# Designing a minibinder against ribose 5-phosphate isomerase B

Let's begin with a phenylalanine. It sits in a surface loop of our target, bacterial ribose 5-phosphate isomerase B, offering an aromatic ring in a neighborhood full of charges. Facing it is a helical minibinder of 79 residues. Every structure and binding outcome you will meet is a model's prediction, and none comes from an assay.

Here is the target: MKIAIAADHAAFDMKNELVAFLRESGNQVDDLGPFSADRVDYPDFAARACARVADKSVHRVVLVCGSGIGMAMSANKISGCRAVVAHNSWEAEMARRHNDANVICFGSRSMGIDVVKQSLAVFIATEFDGGRHTGRVAKMSKLDGSAISDVPGE

And here is the starting binder: GPDDSDDELRKIYQILAAAYFKSKRNPKDKKDRKIAKKLDKLLKRLEKYFRKNGDKGSSPSPDELFTEDEKRLIRKFRQ

In silico complex, binder last:
């Protein structure tokens, strides 16, 4: 599978471990950085990585920061991206099966590497169920503009 | 050494990625859209290079990977 991965400086080491893990599992991995522990602005890295799934040059995006939360918030502002913070393999599976998530986020300070690797493996291997979930995902995707236009005075 | 070129390319990547995000702030500006397209091409070239070569071995210098026009653009963002 084609995968892009990015982090902030707090998650630099976890990013490198996940790159190795994904490559050992037979995936094509584009490491989008950072490439040192120097301070970076994580929304820039989220935007770059998410552009790769939005333009379909990769199938999945992995984002890592201290908690994963800021990365998910940034990713969900980008059209075509559906990001989840997954704390375990069950959440990673459901995000794929029911929500067609294409971005998974982890926290280097809040999550253990073994649980992260387990969740990531499930996220990569799990297909979208389709069926009744397709219409719900389509409605979710339309919220970018419809919530603003449907609210008087906003 | 051989790893010095990889470190330089990674530093260039981070600078260009930040510039790319800045160029997306004003989506109606023609100059910014044109800059964003140039930066996307350079970023994808570096991303492909890093994927194929990883963190190991020798790599081309910026002089070998980029045109003179591209090197001029990179220098602008390094300041």
């Amino acid at each position: 599978m084609k995968i892009a991965i990015a982090a902030d400086h707090a998650a630099f080491d976890m990013k490198n471990e996940l790159v190795a893990f994904l490559r050992e599992s037979g995936n094509q991995v584009d490491d989008l950085g950072p490439f040192s522990a120097d301070r970076v602005d994580y929304p820039d890295f989220a935007a770059r990585a998410c552009a790769r799934v939005a333009d379909k040059s990769v199938h999945r995006v992995v984002l890592v920061c201290g908690s994963g939360i800021g990365m998910a918030m940034s990713a969900n502002k980008i059209s075509g991206c559906r990001a989840v913070v997954a704390h375990n393999s069950w959440e990673a599976e459901m995000a794929r099966r029911h929500n067609d998530a294409n971005v998974i986020c982890f926290g280097s300070r809040s999550m253990g590497i073994d649980v992260v690797k387990q969740s990531l493996a499930v996220f990569i291997a799990t297909e979208f169920d389709g069926g009744r979930h397709t219409g719900r995902v389509a409605k979710m995707s339309k919220l970018d503009g419809s919530a603003i236009s449907d609210v008087p005075g906003e | 050494g051989p790893d010095d070129s990889d470190d330089e390319l990674r530093k260039i990547y981070q600078i260009l990625a930040a510039a790319y995000f800045k160029s997306k702030r004003n989506p109606k500006d023609k100059k910014d859209r044109k800059i964003a397209k140039k930066l996307d091409k350079l970023l994808k070239r570096l991303e492909k290079y890093f994927r194929k070569n990883g963190d190991k071995g020798s790599s081309p210098s910026p002089d070998e990977l980029f045109t003179e026009d591209e090197k001029r653009l990179i220098r602008k963002f390094r300041q």

That phenylalanine is the target's Phe35, and the binder meets it with Arg10 and Tyr13 from helix 1 and Phe50 from helix 2. Further along, helix 1 lies against the target's Asp44, Phe45 and Ala47, while helix 2 makes salt bridges, including those to the target's Arg48. A script picks the changes, and we compare each step with the working design, meaning the best one so far.

## Step 1: A17V

A17V leaves the binder a weaker binder, by prediction. Ala17, on its first helix, has no lasting contact with the target, and with valine there the model cannot place the binder reliably. The contacts don't tell us why, and we keep the starting design.

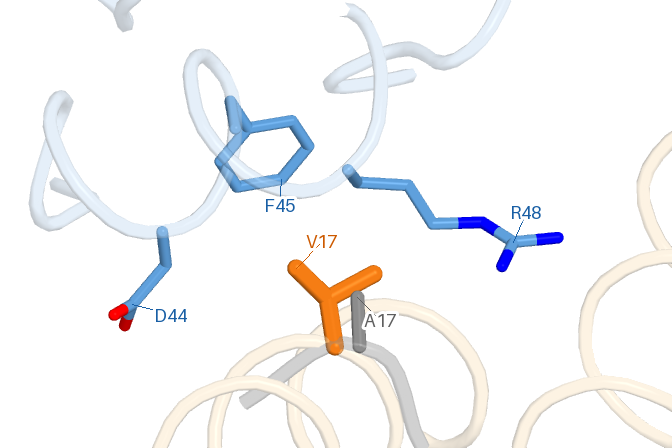
A17V near the target's Asp44, Phe45 and Arg48, with the old side chain in gray, the new one in orange and target residues in blue. Throughout, dashed lines are the polar contacts of just the one model drawn; the text goes by what most predictions agree on, which may be fewer bonds.

## Step 2: Y13F and D40W

In the Y13F, D40W variant, predicted recognition of the target is poorer than in the working design. The binder's Tyr13 lies against the target's Leu32 and Phe35, and its Asp40, on helix 2, pairs with the target's Arg48. The variant removes a hydroxyl and swaps a charge for a bulky ring, and no dependable pose emerges. Either change could be responsible, and neither stays.

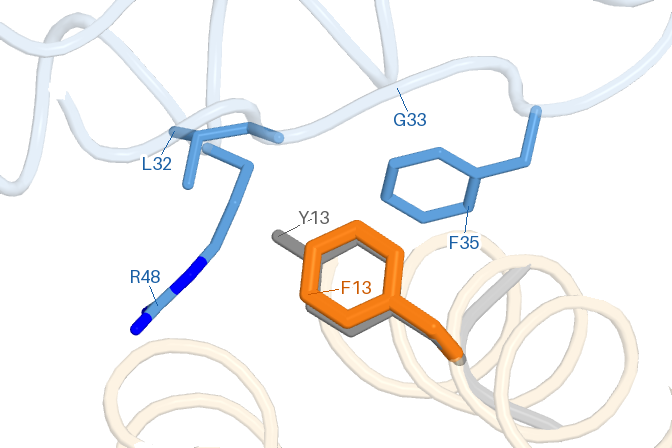
Y13F, laid onto the earlier design's pose, with the target's Leu32, Gly33, Phe35 and Arg48.

## Step 3: R51N

The change is R51N, and the computed verdict is strongly stabilizing for binding. Arg51, on the binder's second helix, touches the target's Gln28 and forms a salt bridge with its Asp30. Asparagine instead rests against the target's Asp30 and Asp31, hydrogen bonding to Arg23 and to the backbone of Asp31. A short amide can both donate and accept hydrogen bonds, which plausibly suits this mixture of partners.

The rest of the interface adjusts too. The binder's Arg10 and Tyr13 gain hydrogen bonds to the target's backbone at Phe35 and Leu32 respectively, and Tyr13 reaches the target's Phe45. Salt bridges from the binder's Lys44 to the target's Asp55, and from its Glu47 to the target's Arg52, disappear. So giving up salt bridges need not hurt. This becomes our working design.

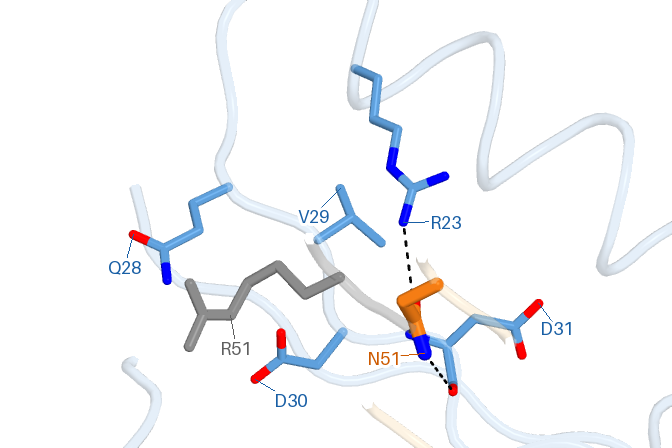
R51N with the target's Arg23, Gln28, Val29, Asp30 and Asp31.

## Step 4: A17D

For A17D, predicted affinity shows a steep decline from the working design. The binder's Ala17 now touches the target's Phe45, and with aspartate there the model finds no convincing complex. A carboxylate pressed against an aromatic ring, close to the target's Asp44, probably pays for both lost water and charge repulsion. Alanine stays.

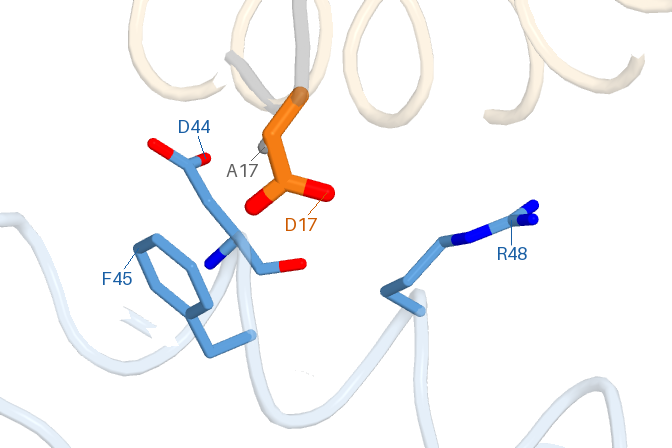
A17D, laid onto the earlier design's pose, with the target's Asp44, Phe45 and Arg48.

## Step 5: R10A and A17V

Together, R10A and A17V give us a binder predicted to be stronger. Alanine at binder position 10 gives up the arginine's hydrogen bond to the backbone of the target's Phe35, but still touches that residue. Val17 keeps the contact with the target's Phe45 and extends it to Asp44, as a slightly larger nonpolar group might.

Remember that valine alone fared worse in step 1. It now has both Asn51 and Ala10 for company, so context seems to matter, and we cannot divide the credit. We carry both changes forward.

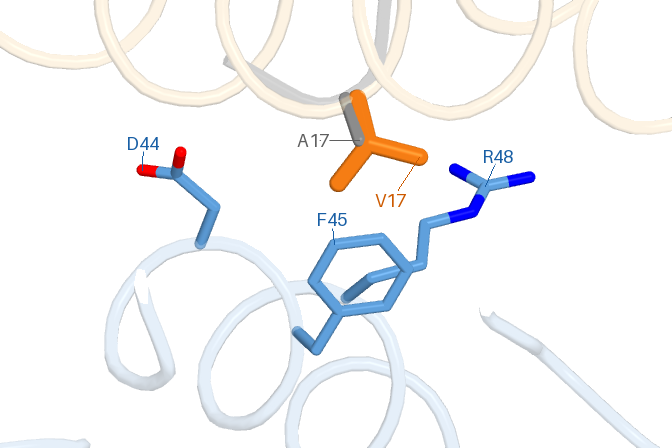
A17V with the target's Asp44, Phe45 and Arg48.

## Step 6: F50N

With F50N, modelled recognition of the target falls below that of the working design. Binder position 50 touches the target's Phe35 both before and after. The likely difference is in the quality of that contact, since a small polar amide offers a ring much less nonpolar surface than another ring does. We keep the phenylalanine.

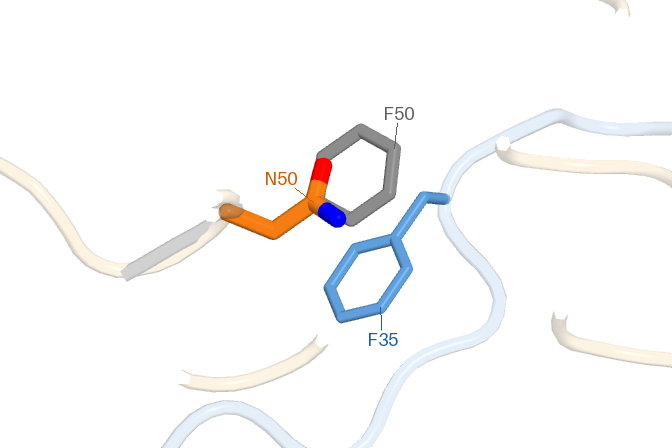
F50N beside the target's Phe35.

## Step 7: D7Q, Y20R, E47Q and N51G

Our next variant combines D7Q, Y20R, E47Q and N51G, and it is computed to be strongly destabilizing for binding. No reliable pose remains. On helix 1, the binder's Asp7 has no regular partner, while Tyr20 grazes the target's Arg48, so arginine there could bring like charges together. Gln47 cannot make glutamate's salt bridge to that same Arg48, and Gly51 lacks asparagine's hydrogen-bonding side chain. With several suspects, we can blame no single one, and the set is dropped.

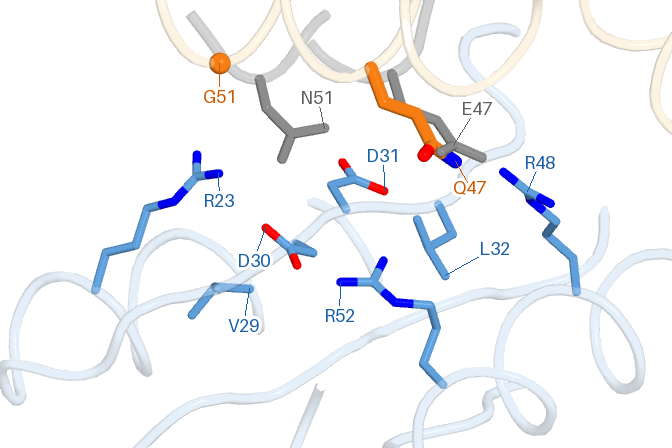
E47Q and N51G, laid onto the earlier design's pose, with the target's Arg23, Val29, Asp30, Asp31, Leu32, Arg48 and Arg52.

## Step 8: D40Y, L43D, F50I and N51D

With D40Y, L43D, F50I and N51D, expected affinity drops far below the working design. All four lie on helix 2. In the working design, Asp40 and Leu43 engage the target's Arg48, one by charge and one by packing, and Phe50 meets its Phe35. The variant alters all of these and puts a negative charge at position 51, beside the target's Asp30 and Asp31. Any of that might explain why the model cannot settle on a complex. We keep none of it.

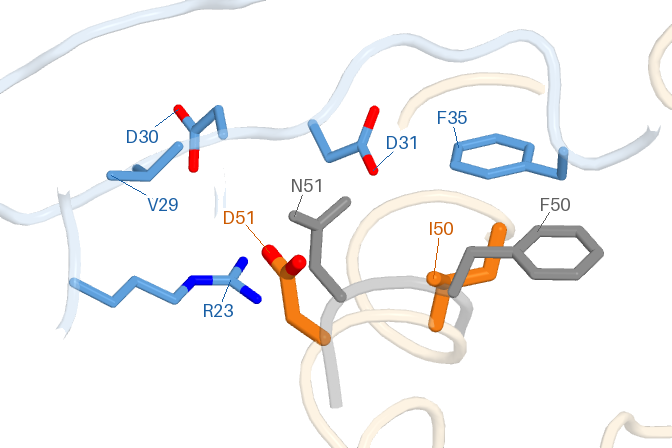
N51D and F50I, laid onto the earlier design's pose, with the target's Arg23, Val29, Asp30, Asp31 and Phe35.

## Step 9: L9A, D55R, P62I and E68P

L9A, D55R, P62I and E68P leave the binder about equally good, the model predicts. Position 9 is on its first helix, 55 and 62 are in a loop, and 68 is on its third helix. None holds a contact with the target before or after, which presumably explains why such drastic swaps pass unnoticed. The working design stands.

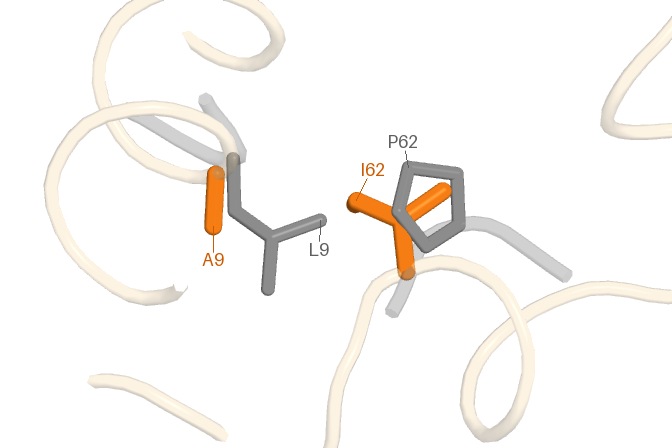
L9A and P62I, with no target residue close enough to be drawn.

## Step 10: A18G and E47D

In the A18G, E47D variant, predicted recognition roughly equals that of the working design. Binder position 18, on helix 1, only brushes the target's Asp44 either way. The shorter Asp47 loses glutamate's contact with the target's Leu32 but keeps the salt bridge to Arg48. That arginine also trades partners, losing the binder's Asp40 while gaining a hydrogen bond from Tyr13 and contact with Phe21. Gains and losses appear to cancel, and we adopt neither change.

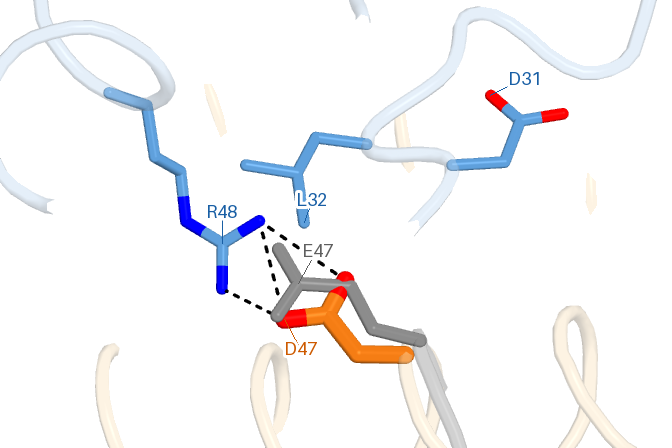
E47D with the target's Asp31, Leu32 and Arg48.

## Step 11: F50H and N51Q

Now take F50H with N51Q, where the predicted verdict is strongly destabilizing for binding. The binder's His50 still meets the target's Phe35, though with a more polar ring. Gln51 touches only the target's Asp30, and the hydrogen bonds to Arg23 and the Asp31 backbone are gone. Glutamine carries the same amide one carbon further out, so reach may matter here, although histidine could share the blame. Both are set aside.

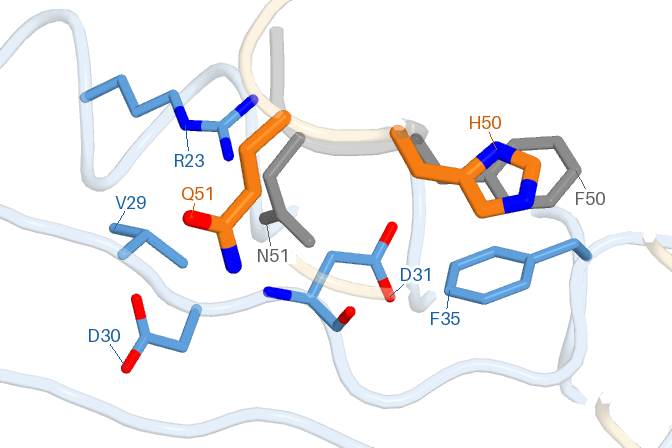
N51Q and F50H with the target's Arg23, Val29, Asp30, Asp31 and Phe35.

## Step 12: Q14N

For Q14N, computed affinity shows no real departure from the working design. Gln14, on the binder's first helix, currently hydrogen bonds to the backbone of the target's Arg39 and lies against Val40 and Phe45. Asparagine keeps only the Val40 contact, which suggests the others contribute little overall. Glutamine stays in the working design.

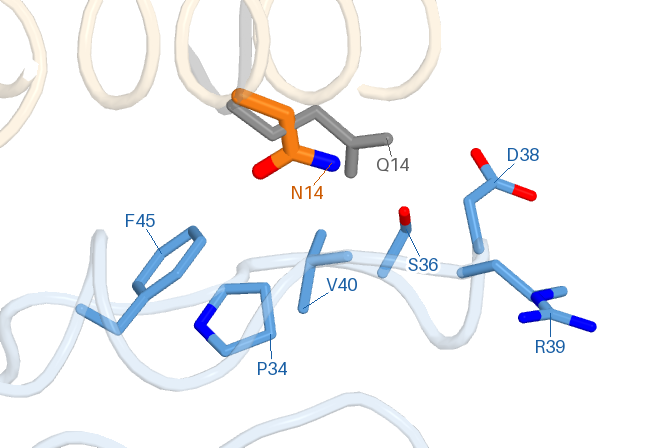
Q14N with the target's Pro34, Ser36, Asp38, Arg39, Val40 and Phe45.

## Step 13: Q14R, L43F, E47D and F50L

Q14R, L43F, E47D and F50L leave the binder much weaker in the prediction, with no trustworthy pose. Larger side chains arrive at position 14, near the target's Arg39 and Val40, and at 43, against its Arg48, while position 50 loses the ring that meets the target's Phe35. Asp47 was tolerated in step 10, so crowding or the lost ring seems the likelier cause. We discard the set.

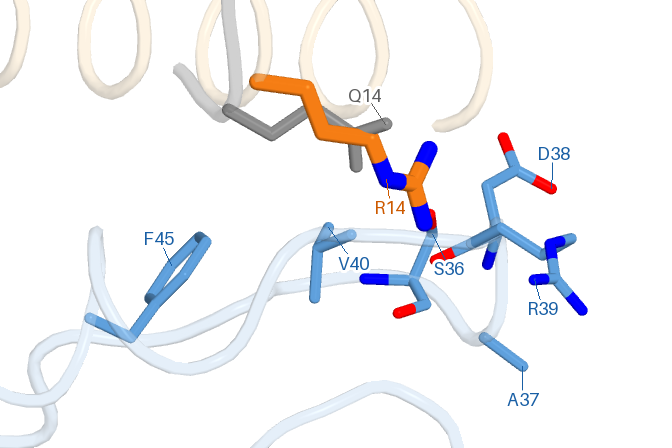
Q14R, laid onto the earlier design's pose, with the target's Ser36, Ala37, Asp38, Arg39, Val40 and Phe45.

## Step 14: A18L

With A18L, modelled recognition is about level with the working design. Leucine, like alanine, only skims the target's Asp44. Nearby, the binder's Gln14 gains contact with the target's Pro34 and a hydrogen bond to Ser36, its Phe21 reaches the target's Arg48, and its Val17 loses Asp44. Position 18 seems to lie at the rim, where size matters little. We stay with alanine.

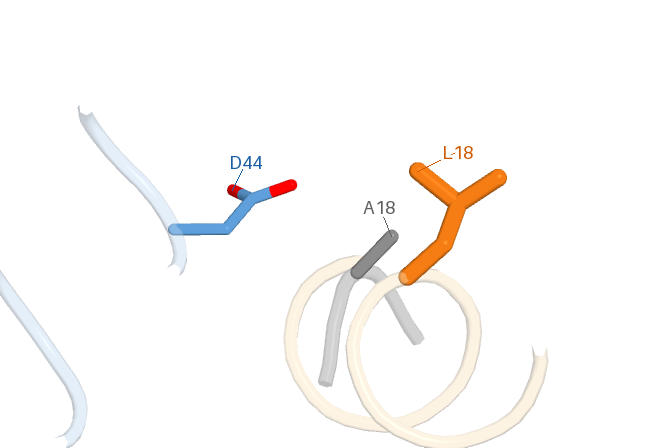
A18L beside the target's Asp44.

## Step 15: A10Q, Q14D, E47Q and N51K

This variant carries A10Q, Q14D, E47Q and N51K, and the model judges it strongly destabilizing for binding. It yields no credible pose. The binder's position 10 grows beside the target's Phe35, position 14 gains a charge near its Val40 and Phe45, and position 47 loses the charge that pairs with its Arg48. Lys51 replaces the short amide with a long cation, close to the target's Arg23. We cannot separate these effects, and nothing is kept.

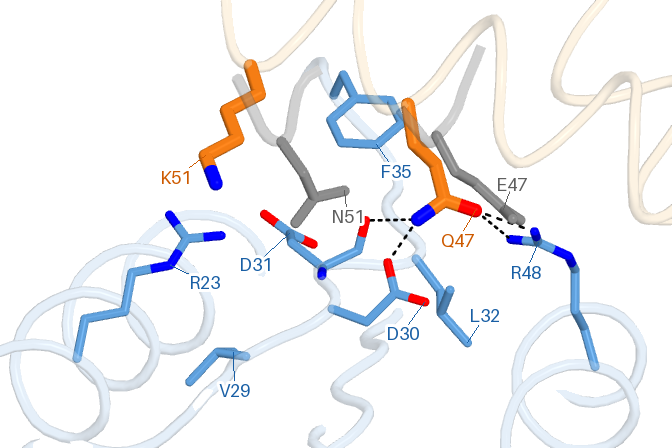
E47Q and N51K with the target's Arg23, Val29, Asp30, Asp31, Leu32, Phe35 and Arg48.

## Step 16: Q14S, F21T, D29S and D55R

For Q14S, F21T, D29S and D55R, predicted affinity improves on the working design. The binder's Ser14 gives up the hydrogen bond to the target's Arg39 backbone and only grazes Pro34, Val40 and Phe45. Thr21, also on helix 1, keeps phenylalanine's contact with the target's Asp44 but loses Ala47. The binder's loop positions 29 and 55 stay clear of the target before and after.

The contacts do not explain the gain. Smaller side chains may let the helix settle, or removing two acids may help against an acidic surface. All four changes go forward together.

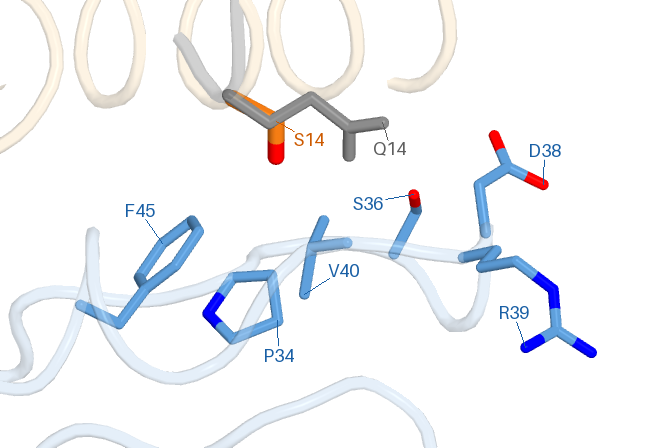
Q14S with the target's Pro34, Ser36, Asp38, Arg39, Val40 and Phe45.

## The resulting design

That brings us to the best design overall, carrying R10A, Q14S, A17V, F21T, D29S, R51N and D55R. Its interface is modelled with confidence, and its predicted binding is far better than at the start.

Here is its sequence: GPDDSDDELAKIYSILVAAYTKSKRNPKSKKDRKIAKKLDKLLKRLEKYFNKNGRKGSSPSPDELFTEDEKRLIRKFRQ

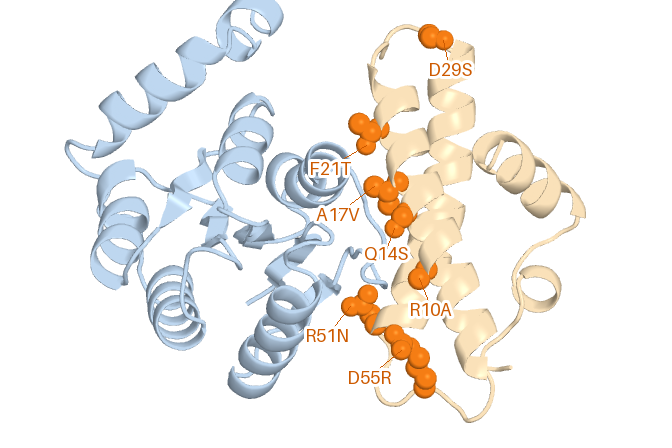
The whole final complex, with the target in pale blue, the binder in pale orange and side chains that differ from the start as orange spheres.

## What this target wants

So what do the predictions favor? First, asparagine at binder position 51, hydrogen bonding to the target's Arg23 and the backbone of Asp31. It gives the largest gain, and every variant that replaces it fares far worse, though always alongside other changes.

Second, they favor nonpolar cover for the target's Leu32, Phe35 and Phe45. The binder supplies phenylalanine at 50, tyrosine at 13 with its backbone hydrogen bond, alanine at 10, and a small nonpolar residue at 17, where valine succeeds only in the later context.

Third, the favored designs meet the target's Arg48 with acids at binder positions 40 and 47 and leucine at 43, though none of these is tested alone. Small polar residues fit at 14 and 21, and position 18 is forgiving.

Finally, the predictions argue against aspartate at 17, against trading the ring at 50 for a small polar group, and against reworking several contact positions on helix 2 at once. The binder's Asp7 still sits close to the target's Asp38, and whether relieving that like-charge pairing would help remains open.